Mutations in an antibody Fv designed against XisI

The target was the bacterial XisI protein: MDKLNQYQTIIQDLLLEHAKTKPAYGDIEVDVSFDAERHHYQIWHTGWLQKRWVHHCPMHFTIRNNKIWLLANSTEYDLAQELVEQGVPKQDIVLGFHPSYMRELSDYAVG

The starting Fv, numbered sequentially along each chain, was: VH: EVQLQQSGPELEKPGASVKISCKASGYTFTGYRMNWVKQSNGKSLEWIGNIGPHFGRTSYNQKFKGRATLTVDKSSSTAYMQLKSLTSEDSAVYYCARRAPKSSVLAYWGQGTTLTVSS VL: DIQMTQSPASLSASVGETVTITCRASKNIVKYLAWYQQKQGKSPQLLVYNAKILAEGVPSRFSGSGSGTQFSLKINSLQPEDFGSYYCQHDYMAPWTFGGGTKLEIK

Predicted complex (target, then binder):
């Protein structure tokens, strides 16, 4: 079984589920952006909140060396645990938004 | 304080259907998936599956796929497990359980619901 | 699926003794092993996670050890409240599987 294809499917399904929820306020669009060639998987919020332009990526995954790197999570969801619950081993998950010394203290891989 | 309160004991006949509830309190219900565990003969523990309370997305242990149906009601912070076409092999104690905040270990358990299936 | 083989299935011991329960995983689970205690008629309670870390409130007479595929739970100086059943479980990846349990009985 190709880990890359498996992890891609898990990430895409996860982000599509989360994209079903729109922000409570504003005229905000929620879009997914999947680059399967470069392995970048993102949710984007774009639009107007009153008079402020919103352009924000609350969730961003990449795949590097058969590991899932969580590059952005500005939400309350524990996205890394959601991957584990979908069958991704903890040693194949990297909290990429943390420096290496913090990753050494986590329940996940350093790199 | 995290609490998981399960529905009471069930006595059923083969072929019947049962729905066990698990009411959660003391945490943000939509922040954690609800897990279900079967304990047979007072000994064997098996993870049945879990359900995400936000979207109702399920993950099942392959051994239980097609046997159990997991659902949630976000408005009442309650998770449910339904078993249909009961047989004597379904007699067991069923637990709901939630993971620890930073780990997938099951730190919070309901009190268990005993299901007895007999003719 | 990762199979967890726990031994012994049952064990008799006296208060004050030291006992060891073992758990073997069918593949390398690194450190991702938990131990639960279950007293008669109660739900399981977490004792140890990540192989060696005691859960909050667990007495220091309990200790976990091991990594990879071989793990142990040691209970020093058994107390009356320690009798019951013990289970290992991996939390490396779903599905989470349990060992077959060890019933610890008073001699």
């Amino acid at each position: 079984m190709d880990k890359l294809n498996q992890y891609q499917t898990i990430i895409q399904d996860l982000l599509l589920e989360h994209a079903k929820t729109k922000p409570a306020y504003g005229d905000i669009e929620v879009d997914v952006s999947f680059d399967a060639e470069r392995h970048h998987y993102q949710i984007w919020h774009t639009g107007w909140l009153q008079k402020r332009w919103v352009h924000h990526c609350p969730m961003h995954f990449t795949i590097r060396n058969n590991k899932i790197w969580l590059l952005a999570n500005s939400t309350e969801y524990d996205l890394a645990q959601e991957l584990v619950e979908q069958g991704v081993p903890k040693q194949d998950i990297v909290l990429g938004f943390h420096p290496s010394y913090m990753r050494e203290l986590s329940d996940y891989a350093v790199g | 304080e995290v609490q998981l309160q399960q529905s009471g004991p069930e006595l059923e006949k083969p072929g019947a259907s049962v729905k066990i509830s698990c009411k959660a309190s003391g945490y943000t219900f939509t922040g954690y998936r609800m897990n279900w565990v079967k304990q047979s003969n007072g000994k064997s523990l098996e993870w049945i599956g879990n359900i995400g309370p936000h979207f109702g997305r399920t993950s099942y242990n392959q051994k239980f796929k097609g046997r159990a149906t997991l659902t949630v009601d976000k408005s009442s912070s309650t998770a449910y497990m339904q078993l249909k076409s009961l047989t004597s092999e379904d007699s067991a104690v069923y637990y709901c359980a939630r993971r620890a905040p930073k780990s997938s270990v099951l730190a919070y358990w309901g009190q268990g619901t005993t299901l007895t299936v007999s003719s | 699926d990762i199979q967890m083989t726990q031994s012994p299935a049952s064990l008799s011991a006296s208060v004050g003794e030291t006992v060891t329960i073992t758990c073997r995983a069918s593949k390398n689970i690194v450190k991702y092993l938990a131990w639960y205690q279950q007293k008669q008629g109660k739900s399981p309670q977490l004792l140890v996670y990540n192989a060696k870390i005691l859960a909050e409130g667990v007495p220091s007479r309990f200790s976990g050890s091991g990594s990879g595929t071989q793990f142990s739970l040691k209970i020093n100086s058994l107390q009356p409240e320690d009798f019951g059943s013990y289970y290992c479980q991996h939390d490396y990846m779903a599905p989470w599987t349990f060992g077959g349990g060890t019933k610890l009985e008073i001699k």

Every structure and binding effect described here was computed rather than measured.

With VH Ser103Tyr, predicted binding improved. The CDR-H3 serine had only grazed target Gln81, Lys90 and Asp107, whereas the tyrosine packed against Asp107, and neighbouring VH Ser104 gained a hydrogen bond to target Gln81. The larger side chain probably reached surface that serine had left uncovered. This mutant became the incumbent.

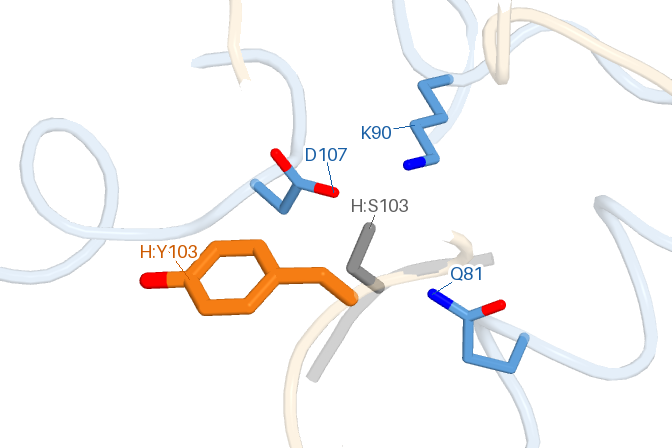
VH Ser103Tyr is shown with the old side chain in gray, the new one in orange, and target Gln81, Lys90 and Asp107 in blue. Throughout, dashed lines are the polar contacts of just the one model drawn; some don't hold up in repeat predictions, and the text doesn't count them.

Once VL Asp91Tyr was introduced, the modelled interaction weakened sharply. The CDR-L3 aspartate had held target Lys90 through a salt bridge and a backbone hydrogen bond, despite lying near the like charge of target Asp107. The mutant could not be placed reliably, so lost charge pairing and added bulk were only plausible causes.

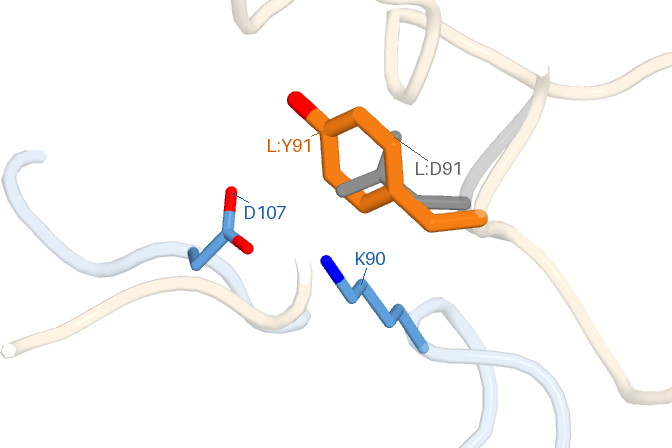
VL Asp91Tyr is laid onto the earlier design's pose beside target Lys90 and Asp107.

All told, the VL Val30Leu mutant was predicted to bind far more weakly. The CDR-L1 valine had rested against target Gln91, and leucine yielded no dependable binding mode. The site may need a compact, beta-branched side chain, but that contact hardly explained so large a loss.

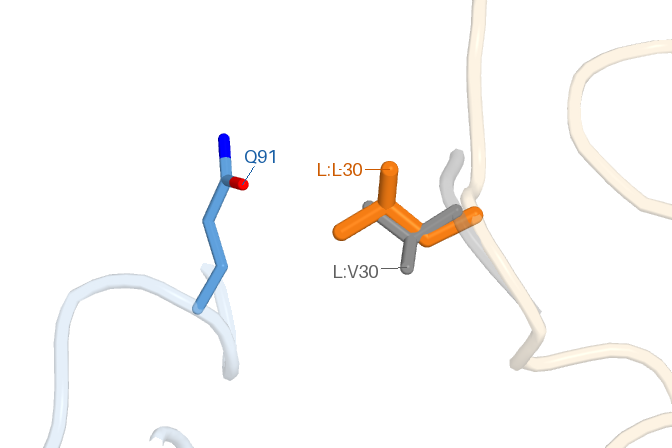
VL Val30Leu is shown with target Gln91.

The computed affinity of VH Arg33Leu came out far behind the incumbent's. The CDR-H1 arginine had packed against Glu85, on a target helix, and formed a salt bridge with it. No trustworthy complex emerged for the mutant, perhaps because a shorter, nonpolar side chain suited this acidic patch poorly.

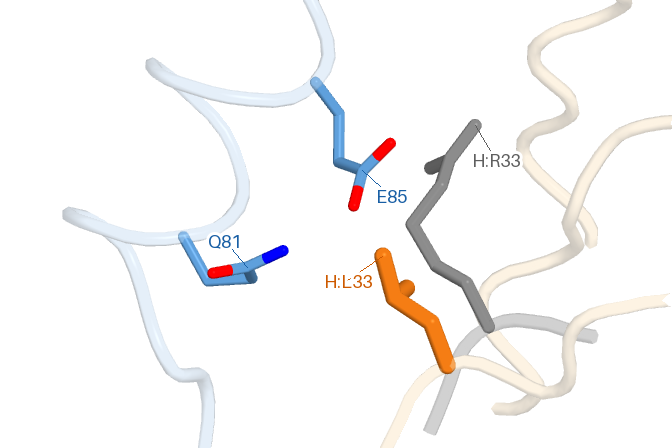
VH Arg33Leu is shown with target Gln81 and Glu85.

VL Ala94Pro was expected to leave the Fv binding about as tightly, and it was not kept. In CDR-L3, proline packed against target Val84 and Glu85 but, having no amide hydrogen, gave up alanine's backbone hydrogen bond with Val84. The backbone bond between VL Tyr92 and target Lys90 also went, as did VL Trp96's contact with target Glu85, while VH Asn50 gained a hydrogen bond to that glutamate. Gains and losses apparently cancelled.

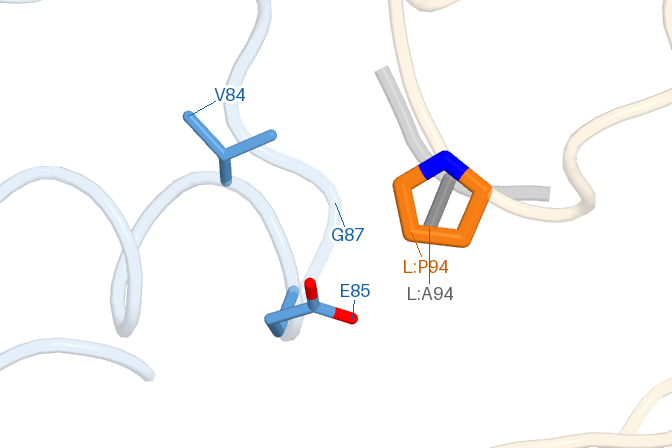
VL Ala94Pro is shown with target Val84, Glu85 and Gly87.

With VH Phe55Met, predicted binding held steady. The CDR-H2 phenylalanine had lain against target His18 and Tyr77, and the flexible methionine met target Glu17 and Lys20 instead. One patch seemed about as useful as the other, and phenylalanine stayed.

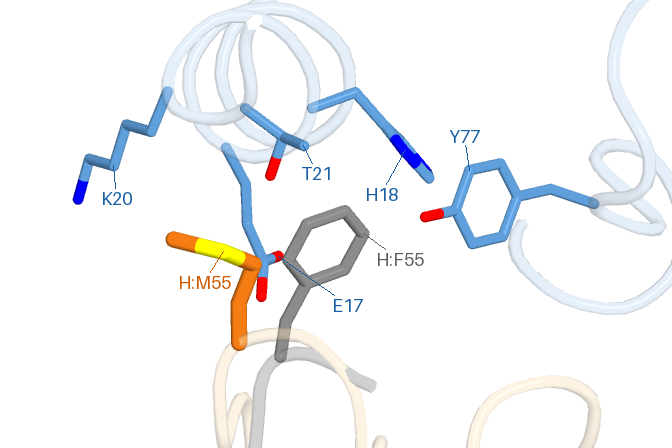
VH Phe55Met is shown with target Glu17, His18, Lys20, Thr21 and Tyr77.

Once VL Tyr32Asn was introduced, the computed interaction became much weaker. This CDR-L1 tyrosine had packed against target Lys90, Gln91 and Asp107, hydrogen bonding to Gln91 and the Asp107 backbone. The mutant had no reliable placement. Although polar, asparagine probably lacked the reach and broad face needed to span these target loops.

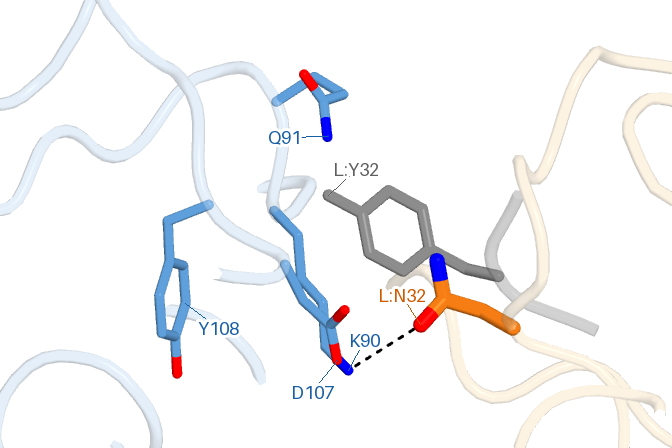
VL Tyr32Asn is shown with target Lys90, Gln91, Asp107 and Tyr108.

Overall, VL Tyr32Ser + VL Tyr92Pro was predicted to bind far more weakly. Besides removing the same CDR-L1 ring, it replaced a CDR-L3 tyrosine that had packed against target Pro89 and Gln91 and paired backbone to backbone with target Lys90. Proline may have disturbed that pairing, but the complex was too uncertain to interpret, and neither mutation was tested alone.

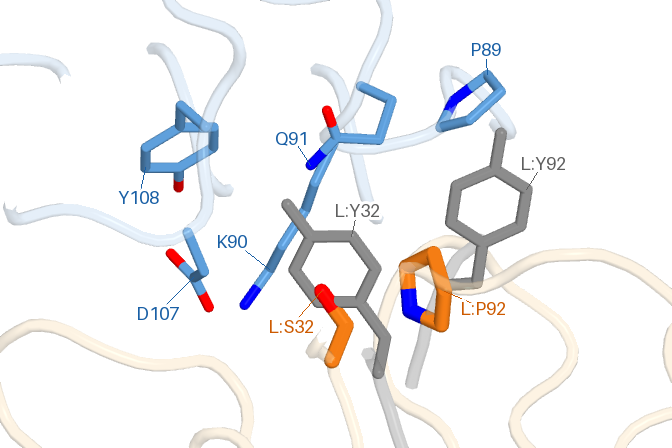
VL Tyr32Ser + VL Tyr92Pro is shown with target Pro89, Lys90, Gln91, Asp107 and Tyr108.

The modelled affinity of VH Phe55Ser + VL Met93Trp came out about even with the incumbent's. Serine kept contact with target Tyr77 but lost His18, which VH Arg57 picked up. In CDR-L3, tryptophan covered target Gly87 and Pro89 as methionine had, so its bulk found no new partner. Although VH Asn50 gained a hydrogen bond to target Glu85 and VL Tyr92 gained packing against target Lys90, no net benefit appeared, and the pair was dropped.

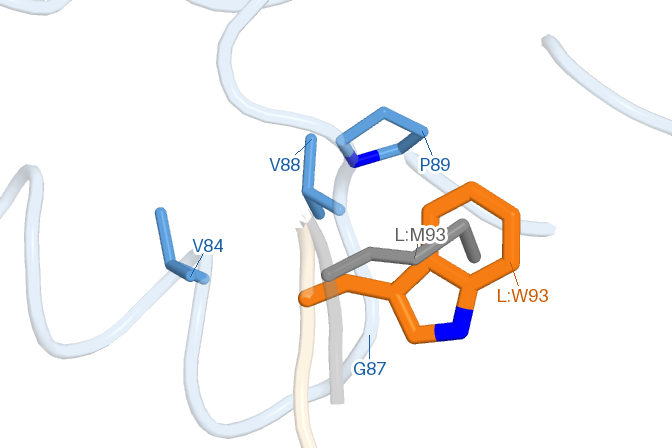
VL Met93Trp is shown with target Val84, Gly87, Val88 and Pro89.

VH Phe55Leu was expected to leave binding about as tight as before. Leucine retained the contact with target His18 and lost the one with Tyr77, again suggesting that an aromatic ring was dispensable here. The incumbent stood.

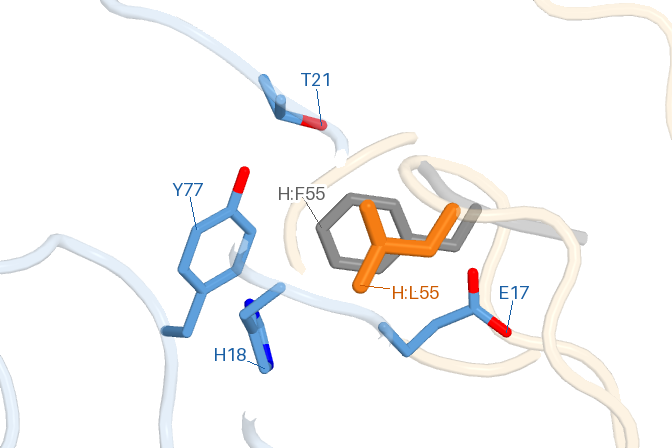
VH Phe55Leu is shown with target Glu17, His18, Thr21 and Tyr77.

With VL Trp96Tyr, predicted binding improved greatly. The CDR-L3 tryptophan had simply leaned on target Glu85, whereas tyrosine packed against target Val84 and Glu85 and hydrogen bonded to Gln81 and Glu85. VH Asn50 also bonded to that glutamate. A smaller ring tipped with a hydroxyl seemed to suit this polar helix face, enough to outweigh losing VH Arg33's salt bridge to target Glu85 and the contacts of VH Arg99 and VH Ser104 with target Gln81. The mutation joined VH Ser103Tyr in the incumbent.

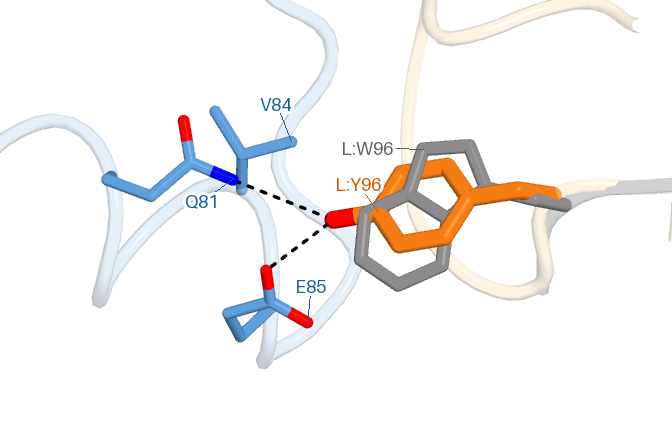
VL Trp96Tyr is shown with target Gln81, Val84 and Glu85.

Once VL Tyr32Phe + VL Tyr92Phe was introduced, the modelled interaction weakened, and the pair was discarded. VL Phe92 preserved its predecessor's contacts, but VL Phe32 lost the hydrogen bond to the target Asp107 backbone and the packing against target Gln91. A new salt bridge from VL Lys31 and a hydrogen bond from VL Asn50, both to target Asp107, did not compensate. The contacts pointed to the missing VL Tyr32 hydroxyl, though no mutant isolated it.

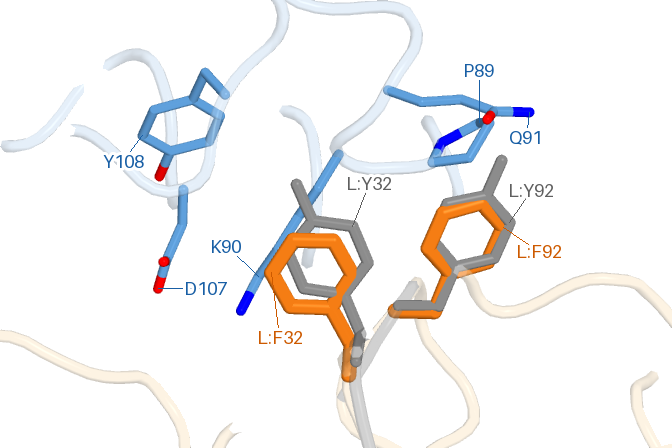
VL Tyr32Phe + VL Tyr92Phe is shown with target Pro89, Lys90, Gln91, Asp107 and Tyr108.

The predicted affinity of VH Gly52Asp + VH Arg99Asn came out ahead of the incumbent's. The mutated residues' own contacts did not explain this: CDR-H3 lost its salt bridge to target Asp78, and in CDR-H2 a glycine with no steady contact became an aspartate near the like charge of target Glu82. The benefit may have come from shifts nearby. VH Arg57 gained packing against target Glu82, VH Ser59 hydrogen bonded to target Glu85, and VH Phe55 exchanged target His18 for Glu76, although VH His54 left target Tyr77. Both mutations were carried forward, their separate contributions unknown.

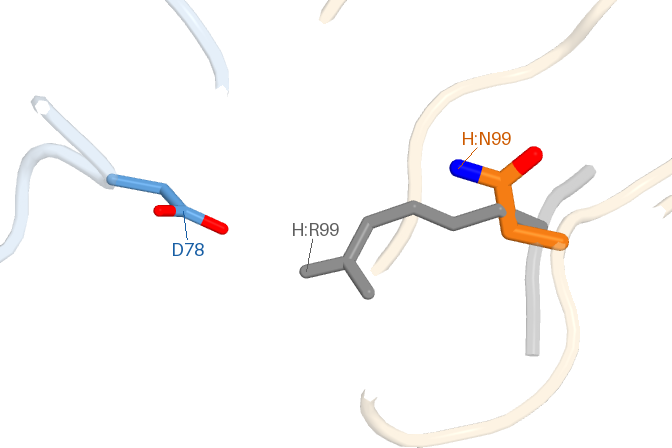
VH Arg99Asn is shown with target Asp78.

VH Phe55His was expected to leave the Fv binding about as tightly, and it was not adopted. Histidine kept the packing against target Tyr77 and traded contact with target Glu76 for a hydrogen bond to Glu82. VH His54 lost a hydrogen bond to target Glu76 and returned to Tyr77, while VH Arg57 shifted its packing from target Glu82 to Glu17. The exchanges seemed to balance.

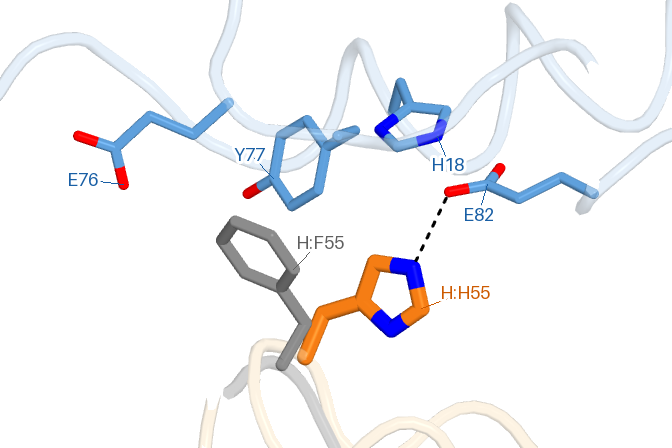
VH Phe55His is shown with target His18, Glu76, Tyr77 and Glu82.

With VL Lys31Gln + VL Asn50Lys, computed binding held steady, and the incumbent remained. The CDR-L1 lysine had only brushed target Ser106 and Asp107, and glutamine made no lasting contact. In CDR-L2, the new lysine skimmed those same residues in place of asparagine's hydrogen bond to target Asp107, suggesting that these contacts contributed little.

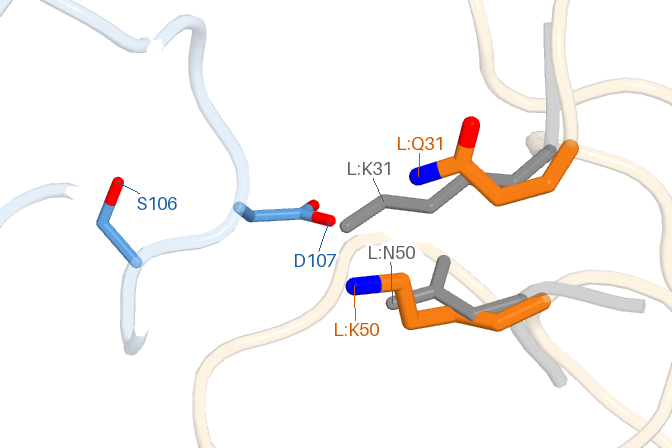
VL Lys31Gln + VL Asn50Lys is shown with target Ser106 and Asp107.

The best design carried VH Gly52Asp + VH Arg99Asn + VH Ser103Tyr + VL Trp96Tyr. It had a confidently modelled interface and was predicted to bind far better than the starting Fv.

Its sequence was: VH: EVQLQQSGPELEKPGASVKISCKASGYTFTGYRMNWVKQSNGKSLEWIGNIDPHFGRTSYNQKFKGRATLTVDKSSSTAYMQLKSLTSEDSAVYYCARNAPKYSVLAYWGQGTTLTVSS VL: DIQMTQSPASLSASVGETVTITCRASKNIVKYLAWYQQKQGKSPQLLVYNAKILAEGVPSRFSGSGSGTQFSLKINSLQPEDFGSYYCQHDYMAPYTFGGGTKLEIK

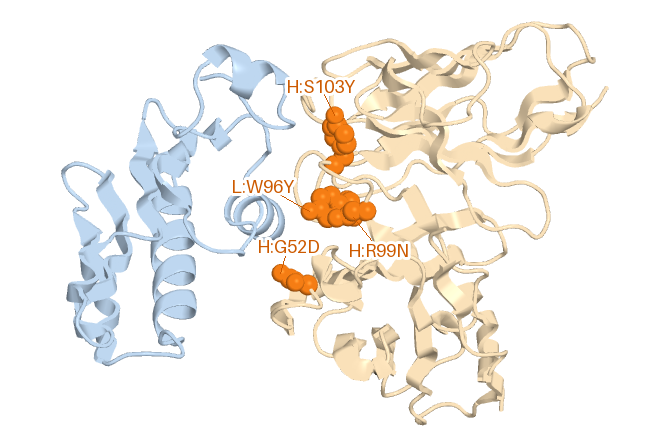
The whole final complex is shown with the target in pale blue, the Fv in pale orange, and the side chains that differ from the start as orange spheres.

On the target loops around Lys90 and Asp107, the predictions favored an acid at VL 91, compact valine at VL 30, and tyrosines at VL 32 and VH 103. VL 92 supplied aromatic packing and a backbone bond to target Lys90, though it was never changed alone. On the target helix bearing Gln81 and Glu85, they favored hydrogen bond donors, above all tyrosine at VL 96, together with arginine at VH 33. VH Asp52 and VH Asn99 were favored as a pair.

The predictions tolerated varied side chains at VH 55 and the substitutions tried at VL 31, 50, 93 and 94, without rewarding them. They argued against replacing VL Asp91 with a bulky neutral residue, putting leucine at VL 30 or VH 33, shrinking VL Tyr32, or removing the hydroxyls of VL Tyr32 and VL Tyr92 together.